The target is Rof, a transcriptional antiterminator from Chitinibacteraceae, and the sequence shown may be one domain of it.

Target sequence: MTHKPYQPIDSDLYDYLELACTNHYKLHVERVGAPEVDGHAKTLFDRDQTEYLQLETHEGLVDVRLDDLNAITPRDRGALFGRIVYR

Its binding site combines a helical face, carrying both acidic and greasy side chains, with neighbouring loops and strand residues. The binder is a 91-residue miniprotein.

Starting binder: NKLSKSSRRRKFKLFLIRRKNSQTLEINFKNHTVVIEFPENISKEELKKKFEKMVKEIREIAEKEKIDEKELKRVLKLLNVILEHFLKKLQ

Structure prediction before any mutation:
Amino acid sequence: MTHKPYQPIDSDLYDYLELACTNHYKLHVERVGAPEVDGHAKTLFDRDQTEYLQLETHEGLVDVRLDDLNAITPRDRGALFGRIVYR
Amino acid sequence: NKLSKSSRRRKFKLFLIRRKNSQTLEINFKNHTVVIEFPENISKEELKKKFEKMVKEIREIAEKEKIDEKELKRVLKLLNVILEHFLKKLQ
């Protein structure tokens, strides 16, 4: 159980995450109240009406709530987009 | 509770395919594939024309397949963001 209700992000912002997963981008992820994390975008999933981005990091899988995102930046050469702000 | 399941997963895929001196942007939309190809040193004006061609094809598919206007607007908005990103790289 989380102590804050999940607030869905804008559909336009969700689309970048889906592209990142589709293209298996290595993302730099900036988060609210947690350290930045780098990882390959693996999948998007829902759990208890909360949406998560699953990253494959050097130390294993990390699940990031979508409403905790500040920004994402693909590190891949030729990525379709640059830094996208989520706040 | 499903790992790969999302309530708002979209039905289109978009890939950038890099070749020696060119790039191919491919979108799979409603079982159709739309492709534009351009050299890495393309001019901004020619890149815009390539994207306009892709947008035209997407609109034609949307009309043929009777795609919801909301879904079409999302795809077109995304393509515009991608275009702006590439334009920044060109100078």

The binder begins with its N-terminal loop near target Tyr14, Glu18, Asp46 and Glu51. Its first strand lies against Leu19, Thr22 and Asn23, and its second helix reaches from Asp12 and Asp15 to Leu80 and Phe81. Every structure and every effect on binding here comes from computation, not experiment. Each round mutates the incumbent, the best design so far, and all mutations are in the binder.

Q: Round 1 introduces p.Lys5Asn, p.Leu16Tyr, p.Leu25Ser and p.Leu78Tyr. These would impair recognition of the target. True?

A: True, predicted recognition is severely impaired. No reliable binding pose emerges. Binder Leu16 had rested on target Gly78 and Leu80, and binder Leu78 on Tyr16 and Leu19. Larger, more polar tyrosines may fit these greasy patches poorly, though the other mutations could share the blame.

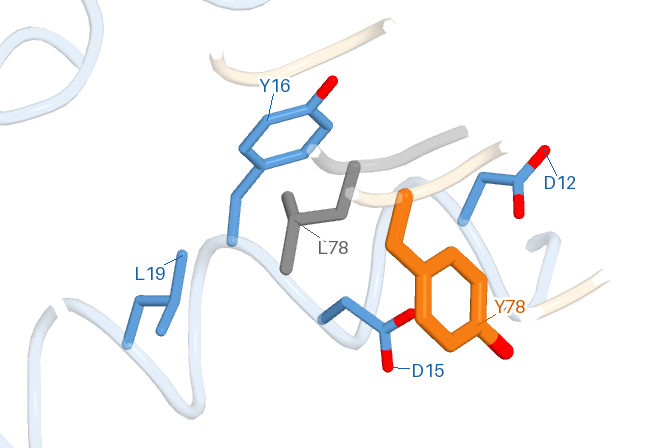
p.Leu78Tyr is overlaid on the earlier pose near target Asp12, Asp15, Tyr16 and Leu19, with the old side chain gray, the new one orange and target residues blue. Here and below, any dashes link polar atoms that lie close in one sampled model; the text goes by what most predictions agree on, which may be fewer bonds.

Q: What happens to binding in round 2, with p.Ser4Ile, p.Leu25Ser, p.Arg74Met and p.Ile82Thr?

A: It likely drops sharply, and the pose becomes uncertain. In the binder's second helix, methionine cannot reproduce the salt bridge from Arg74 to target Asp15, and threonine offers target Leu80 a more polar partner than Ile82 did.

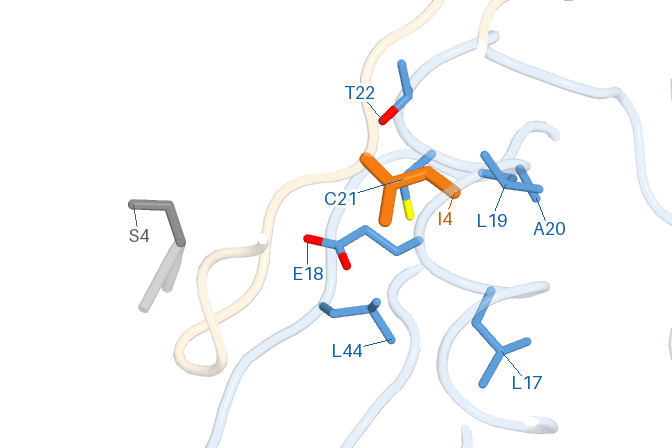
p.Ser4Ile is overlaid on the earlier pose near target Glu18, Thr22 and Leu44.

Q: Is the round 3 variant, p.Arg10Gln, p.Lys77Arg and p.Leu78Ala, an improvement or a regression over the incumbent?

A: A large predicted regression, again without a dependable pose. Binder Arg10 had contacted target Glu18, and Lys77 had paired with Asp12. Arginine preserves the charge at 77, so plausible causes are the charge lost at 10 and the gap alanine would leave against target Tyr16 and Leu19.

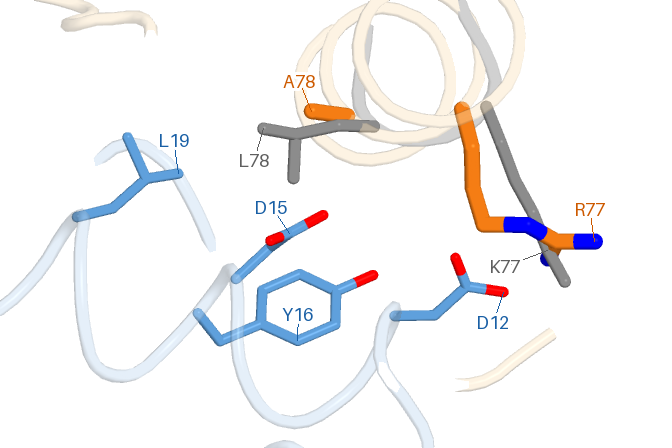
p.Lys77Arg and p.Leu78Ala are overlaid on the earlier pose beside target Asp12, Asp15, Tyr16 and Leu19.

Q: State whether round 4's p.Lys13Glu, p.Lys77Asn and p.His85Trp are favourable or unfavourable for binding.

A: Unfavourable, as modelled. Short, neutral Asn77 gives up the salt bridge to target Asp12. Trp85 still packs on target Leu80 and Phe81 and hydrogen-bonds to the Ala79 backbone, but loses histidine's bond to Gly82. Glu13 also brings negative charge toward an acidic target.

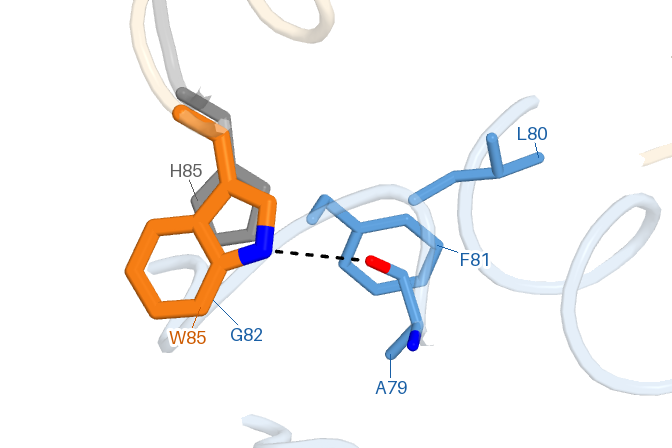
p.His85Trp is shown with target Ala79, Leu80, Phe81 and Gly82.

Q: Round 5 makes p.Lys5Trp, p.Arg9Asn and p.Arg10Tyr. These would impair recognition. True?

A: True, and the predicted loss is large. Binder Trp5 finds packing on target Glu18, Thr22 and Leu44, while Tyr10 trades Glu18 for Asp15. However, binder Ser6 loses its hydrogen bond to Tyr14, and Ser7 its backbone bond to Asp46. Rearranging the loop and stripping its positive charges may cost more than the new packing earns.

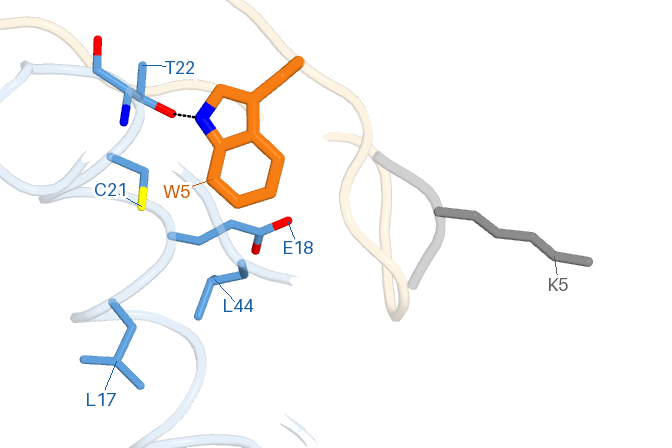
p.Lys5Trp is shown near target Glu18, Thr22 and Leu44, with the old binder overlaid on the new pose.

Q: What happens to binding with round 6's p.Leu3His, p.Ser6His, p.Phe15Leu and p.His85Ile?

A: It likely falls steeply. Binder His6 loses serine's hydrogen bond to target Tyr14, and Leu15 packs on Asn23 instead of Thr22. Ile85 keeps the packing on Leu80 and Phe81, but its nonpolar side chain cannot hydrogen-bond to the target backbone as histidine did.

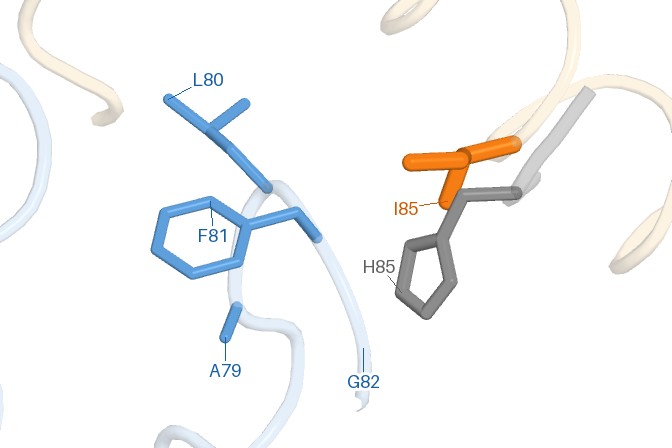
p.His85Ile is shown beside target Ala79, Leu80, Phe81 and Gly82.

Q: Does round 7, with p.Phe15Trp, p.Lys77Phe and p.Phe86Tyr, bring an improvement or a regression?

A: A large computed regression. Binder Trp15 stays on target Thr22, and Tyr86 gains a hydrogen bond to the Gly78 backbone. Phe77, though, sets a greasy ring against Asp12 where a salt bridge had been, a poor chemical match that may outweigh the gains.

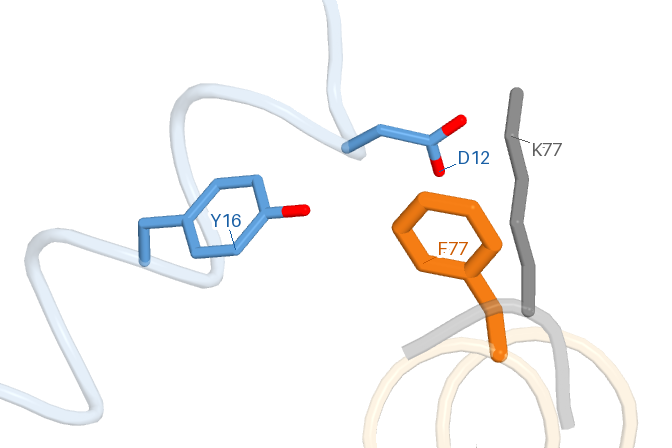
p.Lys77Phe is shown with target Asp12 and Tyr16.

Q: State whether p.Leu3Ile, p.Arg9Ala and p.Leu14Ile in round 8 are favourable or unfavourable.

A: Neither; predicted binding looks neutral, and the incumbent stays. Binder Ile14 loses target Leu80 but retains Leu19 and the backbone hydrogen bond to Asn23. Ile3 gains packing on Phe45 and Arg47, and Arg9 had little contact to lose.

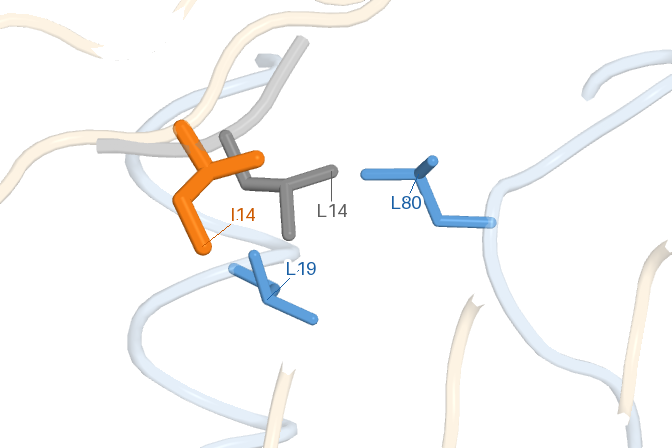
p.Leu14Ile is shown with target Leu19 and Leu80.

Q: Round 9 brings p.Arg8Tyr, p.Arg9Ala and p.Leu14Ser. These would impair recognition. True?

A: True, recognition is expected to suffer. The pose shifts, and none of the new residues keeps a stable contact. Binder Arg8's salt bridge to target Glu51 disappears, as does Leu14's packing. Binder Ile17 now meets Leu19 and Asn23, suggesting that the strand slips when small, polar serine replaces its hydrophobic anchor.

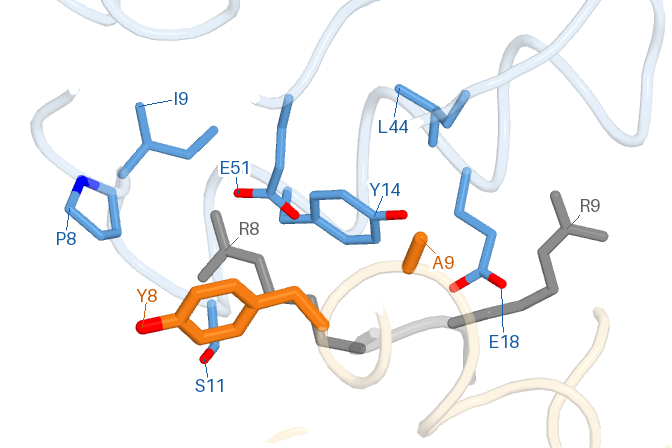
p.Arg8Tyr and p.Arg9Ala are shown near target Ile9, Tyr14, Glu18 and Glu51.

Q: What happens to binding in round 10, with p.Ser7Gln, p.Arg8Gln, p.Arg10Glu and p.Phe15Met?

A: It likely stays put, so the incumbent remains. Binder positions 7, 8 and 10 all let go of the target, and Met15 only grazes it. Binder Arg9 picks up target Tyr14 and a salt bridge to Asp15, which may compensate, but the contacts do not fully explain the tie.

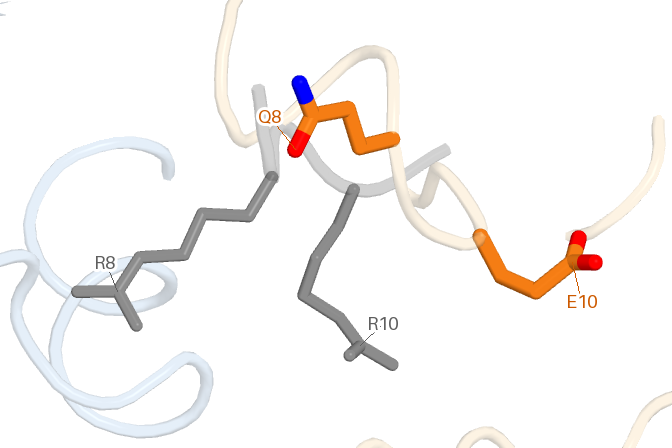
p.Arg8Gln and p.Arg10Glu are shown with the old binder overlaid on the new pose and no target residue close enough to draw.

Q: Is round 11's combination of p.Ser6Thr, p.Leu14Phe and p.Phe15Tyr an improvement or a regression?

A: A predicted regression. Binder Thr6 loses the hydrogen bond to target Tyr14, while Tyr15 stays on Thr22. Phe14 keeps Leu19 but loses Leu80 and the backbone bond to Asn23, so its ring may hold the strand less well than an aliphatic side chain.

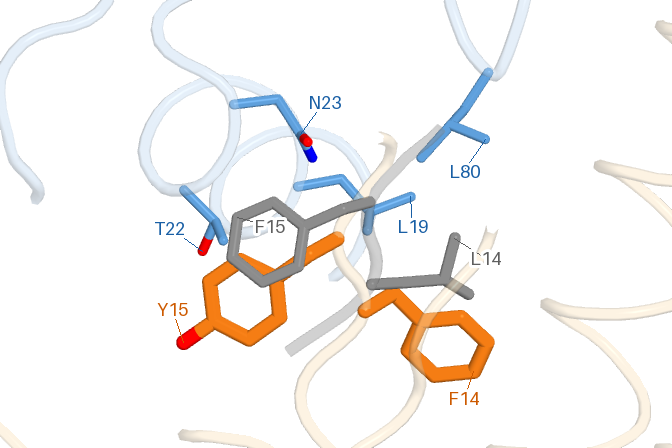
p.Leu14Phe and p.Phe15Tyr are shown with target Leu19, Thr22, Asn23 and Leu80.

Q: State whether round 12's p.Leu3Lys, p.Arg10Pro and p.Val35Ala are favourable or unfavourable.

A: Favourable by prediction, and all three pass into a new incumbent. Binder Lys3 packs on target Phe45, and Leu16 gains a backbone hydrogen bond to Asn23. Pro10 gives up arginine's backbone bond to Glu18 but still packs there, perhaps stiffening the loop usefully. Ala35 makes no lasting target contact.

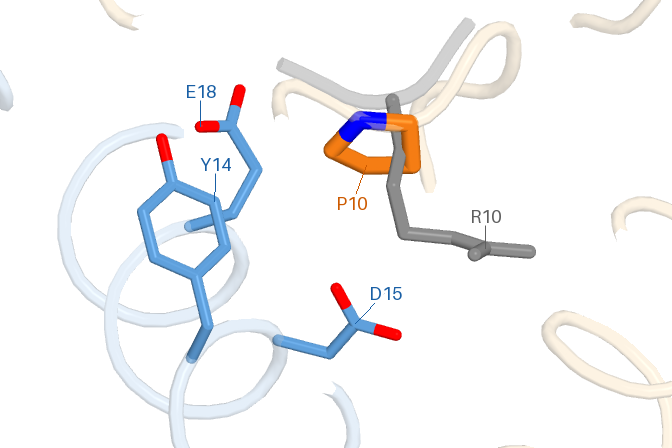
p.Arg10Pro is shown with target Tyr14, Asp15 and Glu18.

Q: Round 13 applies p.Ser4His, p.Phe15Asn, p.Arg74Asn and p.Val81Leu. These would impair recognition. True?

A: True; predicted recognition falls far, leaving no trustworthy pose. Asparagine can replace neither binder Arg74's charge at target Asp15 nor Phe15's broad surface on Thr22. The other mutations may also disturb Ser4's backbone bond to target Asp46 and Val81's fit on Tyr16.

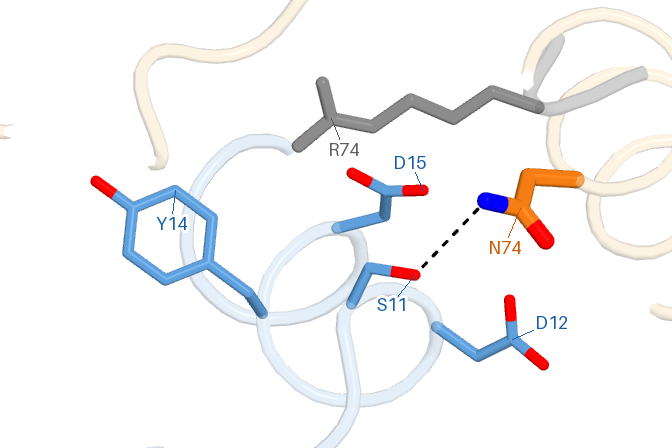
p.Arg74Asn is shown near target Ser11, Asp12, Tyr14 and Asp15.

Q: What happens to binding with p.Lys3Gly, p.Ser4Lys and p.Ser6Tyr in round 14?

A: It likely goes down. Binder Gly3 leaves target Phe45, Lys4 loses the backbone bond to Asp46, and Tyr6 loses serine's hydrogen bonds to Tyr14 and Glu51. This end of the loop appears to come loose.

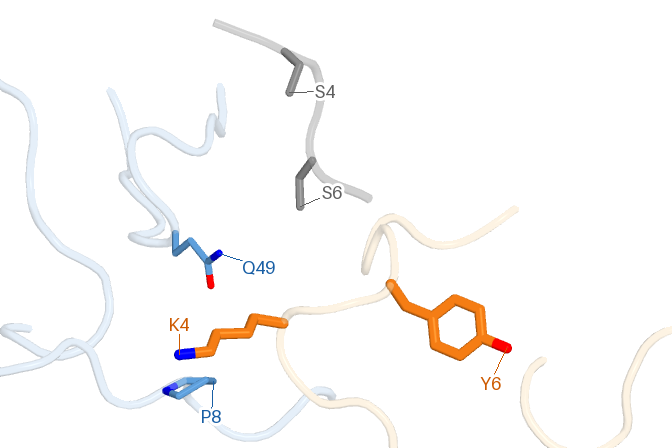
p.Ser6Tyr and p.Ser4Lys are shown near target Pro8 and Gln49, with the old binder overlaid on the new pose.

Q: Does round 15, with p.Lys5Phe, p.Arg9Lys, p.Ser22Ile and p.Ile82Ala, give an improvement or a regression?

A: A predicted improvement, and all four are carried forward. Binder Lys5 had only brushed the target, whereas Phe5 nestles among Tyr6, Pro8, Asp46, Gln49 and Glu51. That packing plausibly repays the contacts lost at binder positions 3, 4 and 6, although no variant isolates it. Lys9 packs on target Glu18 in place of arginine's salt bridge, Ala82 still reaches Leu80, and Ile22 makes no steady contact.

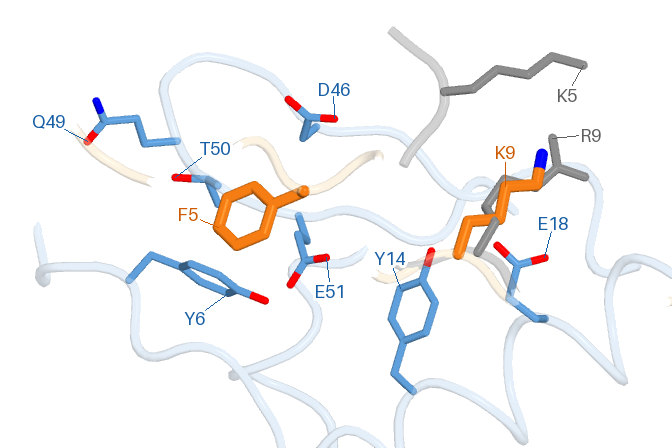
p.Lys5Phe and p.Arg9Lys are shown near target Tyr6, Glu18, Asp46, Gln49 and Glu51, with the old binder overlaid on the new pose.

Q: State whether round 16's p.Phe5Leu, p.Phe15Tyr and p.Arg74Gly are favourable or unfavourable.

A: Strongly unfavourable, as computed. Binder Leu5 reaches only target Pro8 and Glu51, and Tyr15 slips off Thr22. Gly74 removes the salt bridge to Asp15 and may weaken the binder's helix.

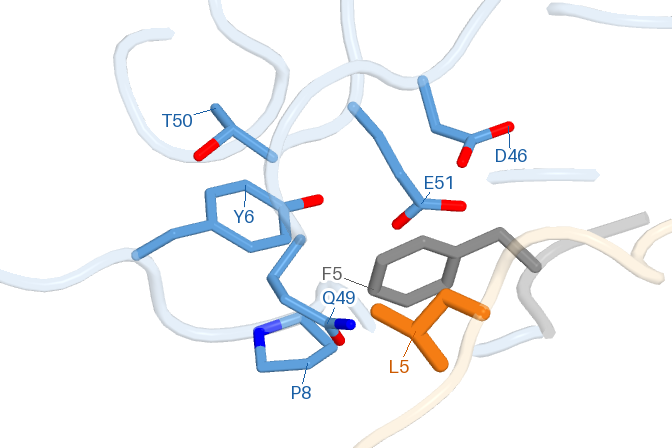
p.Phe5Leu is shown among target Tyr6, Pro8, Asp46, Gln49 and Glu51.

Q: Round 17 makes p.Leu14Ile, p.Ile27Val, p.His85Asn and p.Lys89Ala. These would impair recognition. True?

A: Not true; recognition is predicted to improve, and all four are kept. Binder Ile14 holds target Leu19 and Asn23 while releasing Leu80. Asn85 preserves histidine's bond to the Ala79 backbone and its packing on Leu80 and Phe81. Val27 and Ala89 make no stable contact, and the contacts leave the gain unexplained.

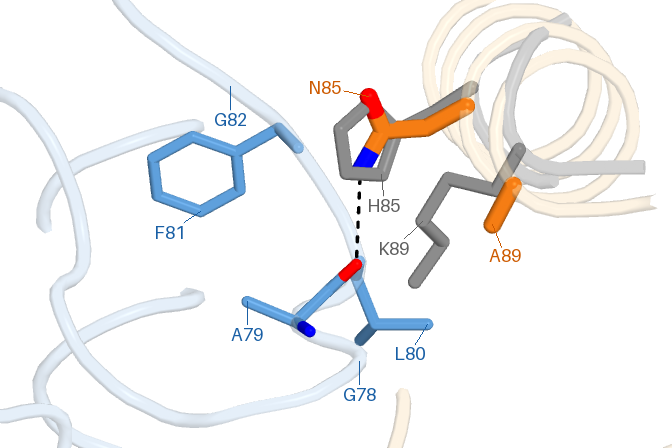
p.His85Asn and p.Lys89Ala are shown beside the target loop from Gly78 to Gly82.

The best design overall combines rounds 12, 15 and 17. It has a confidently modelled interface and is predicted to bind far better than the start.

Final binder: NKKSFSSRKPKFKIFLIRRKNIQTLEVNFKNHTVAIEFPENISKEELKKKFEKMVKEIREIAEKEKIDEKELKRVLKLLNVALENFLKALQ

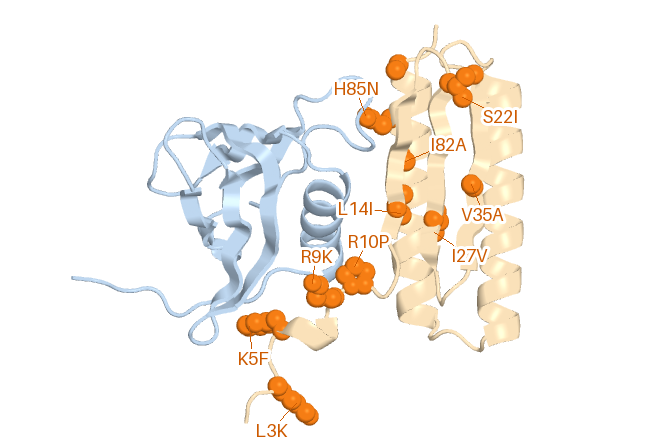
The final complex is shown with the target pale blue, the binder pale orange and side chains that differ from the start as orange spheres.

Because mutations always came in groups, preferences at single positions are inferences. In the binder's loop, the predictions favour phenylalanine at 5, packed by target Tyr6 and Pro8, and proline at 10, against Tyr14 and Glu18. Arg8 and Lys9 pair with target Glu51 and Glu18, though the loop's charges can sometimes be rearranged without predicted cost.

Along the strand, they favour leucine or isoleucine at 14 on target Leu19, phenylalanine at 15 on Thr22, and leucine at 16 on Leu80, with backbone hydrogen bonds to Asn23. Binder Arg18 and Glu40 also meet target Arg77, but neither was varied.

In the helix, they favour Arg74 opposite target Asp15, Leu78 and Val81 on Tyr16, and alanine at 82 on Leu80. Position 85 suits asparagine or histidine, able to hydrogen-bond to the Ala79 backbone. The changes to avoid are those seen only in variants predicted to bind worse: replacing binder Ser6, Arg74, Lys77 or Leu78, putting serine or phenylalanine at 14, and putting tryptophan or isoleucine at 85.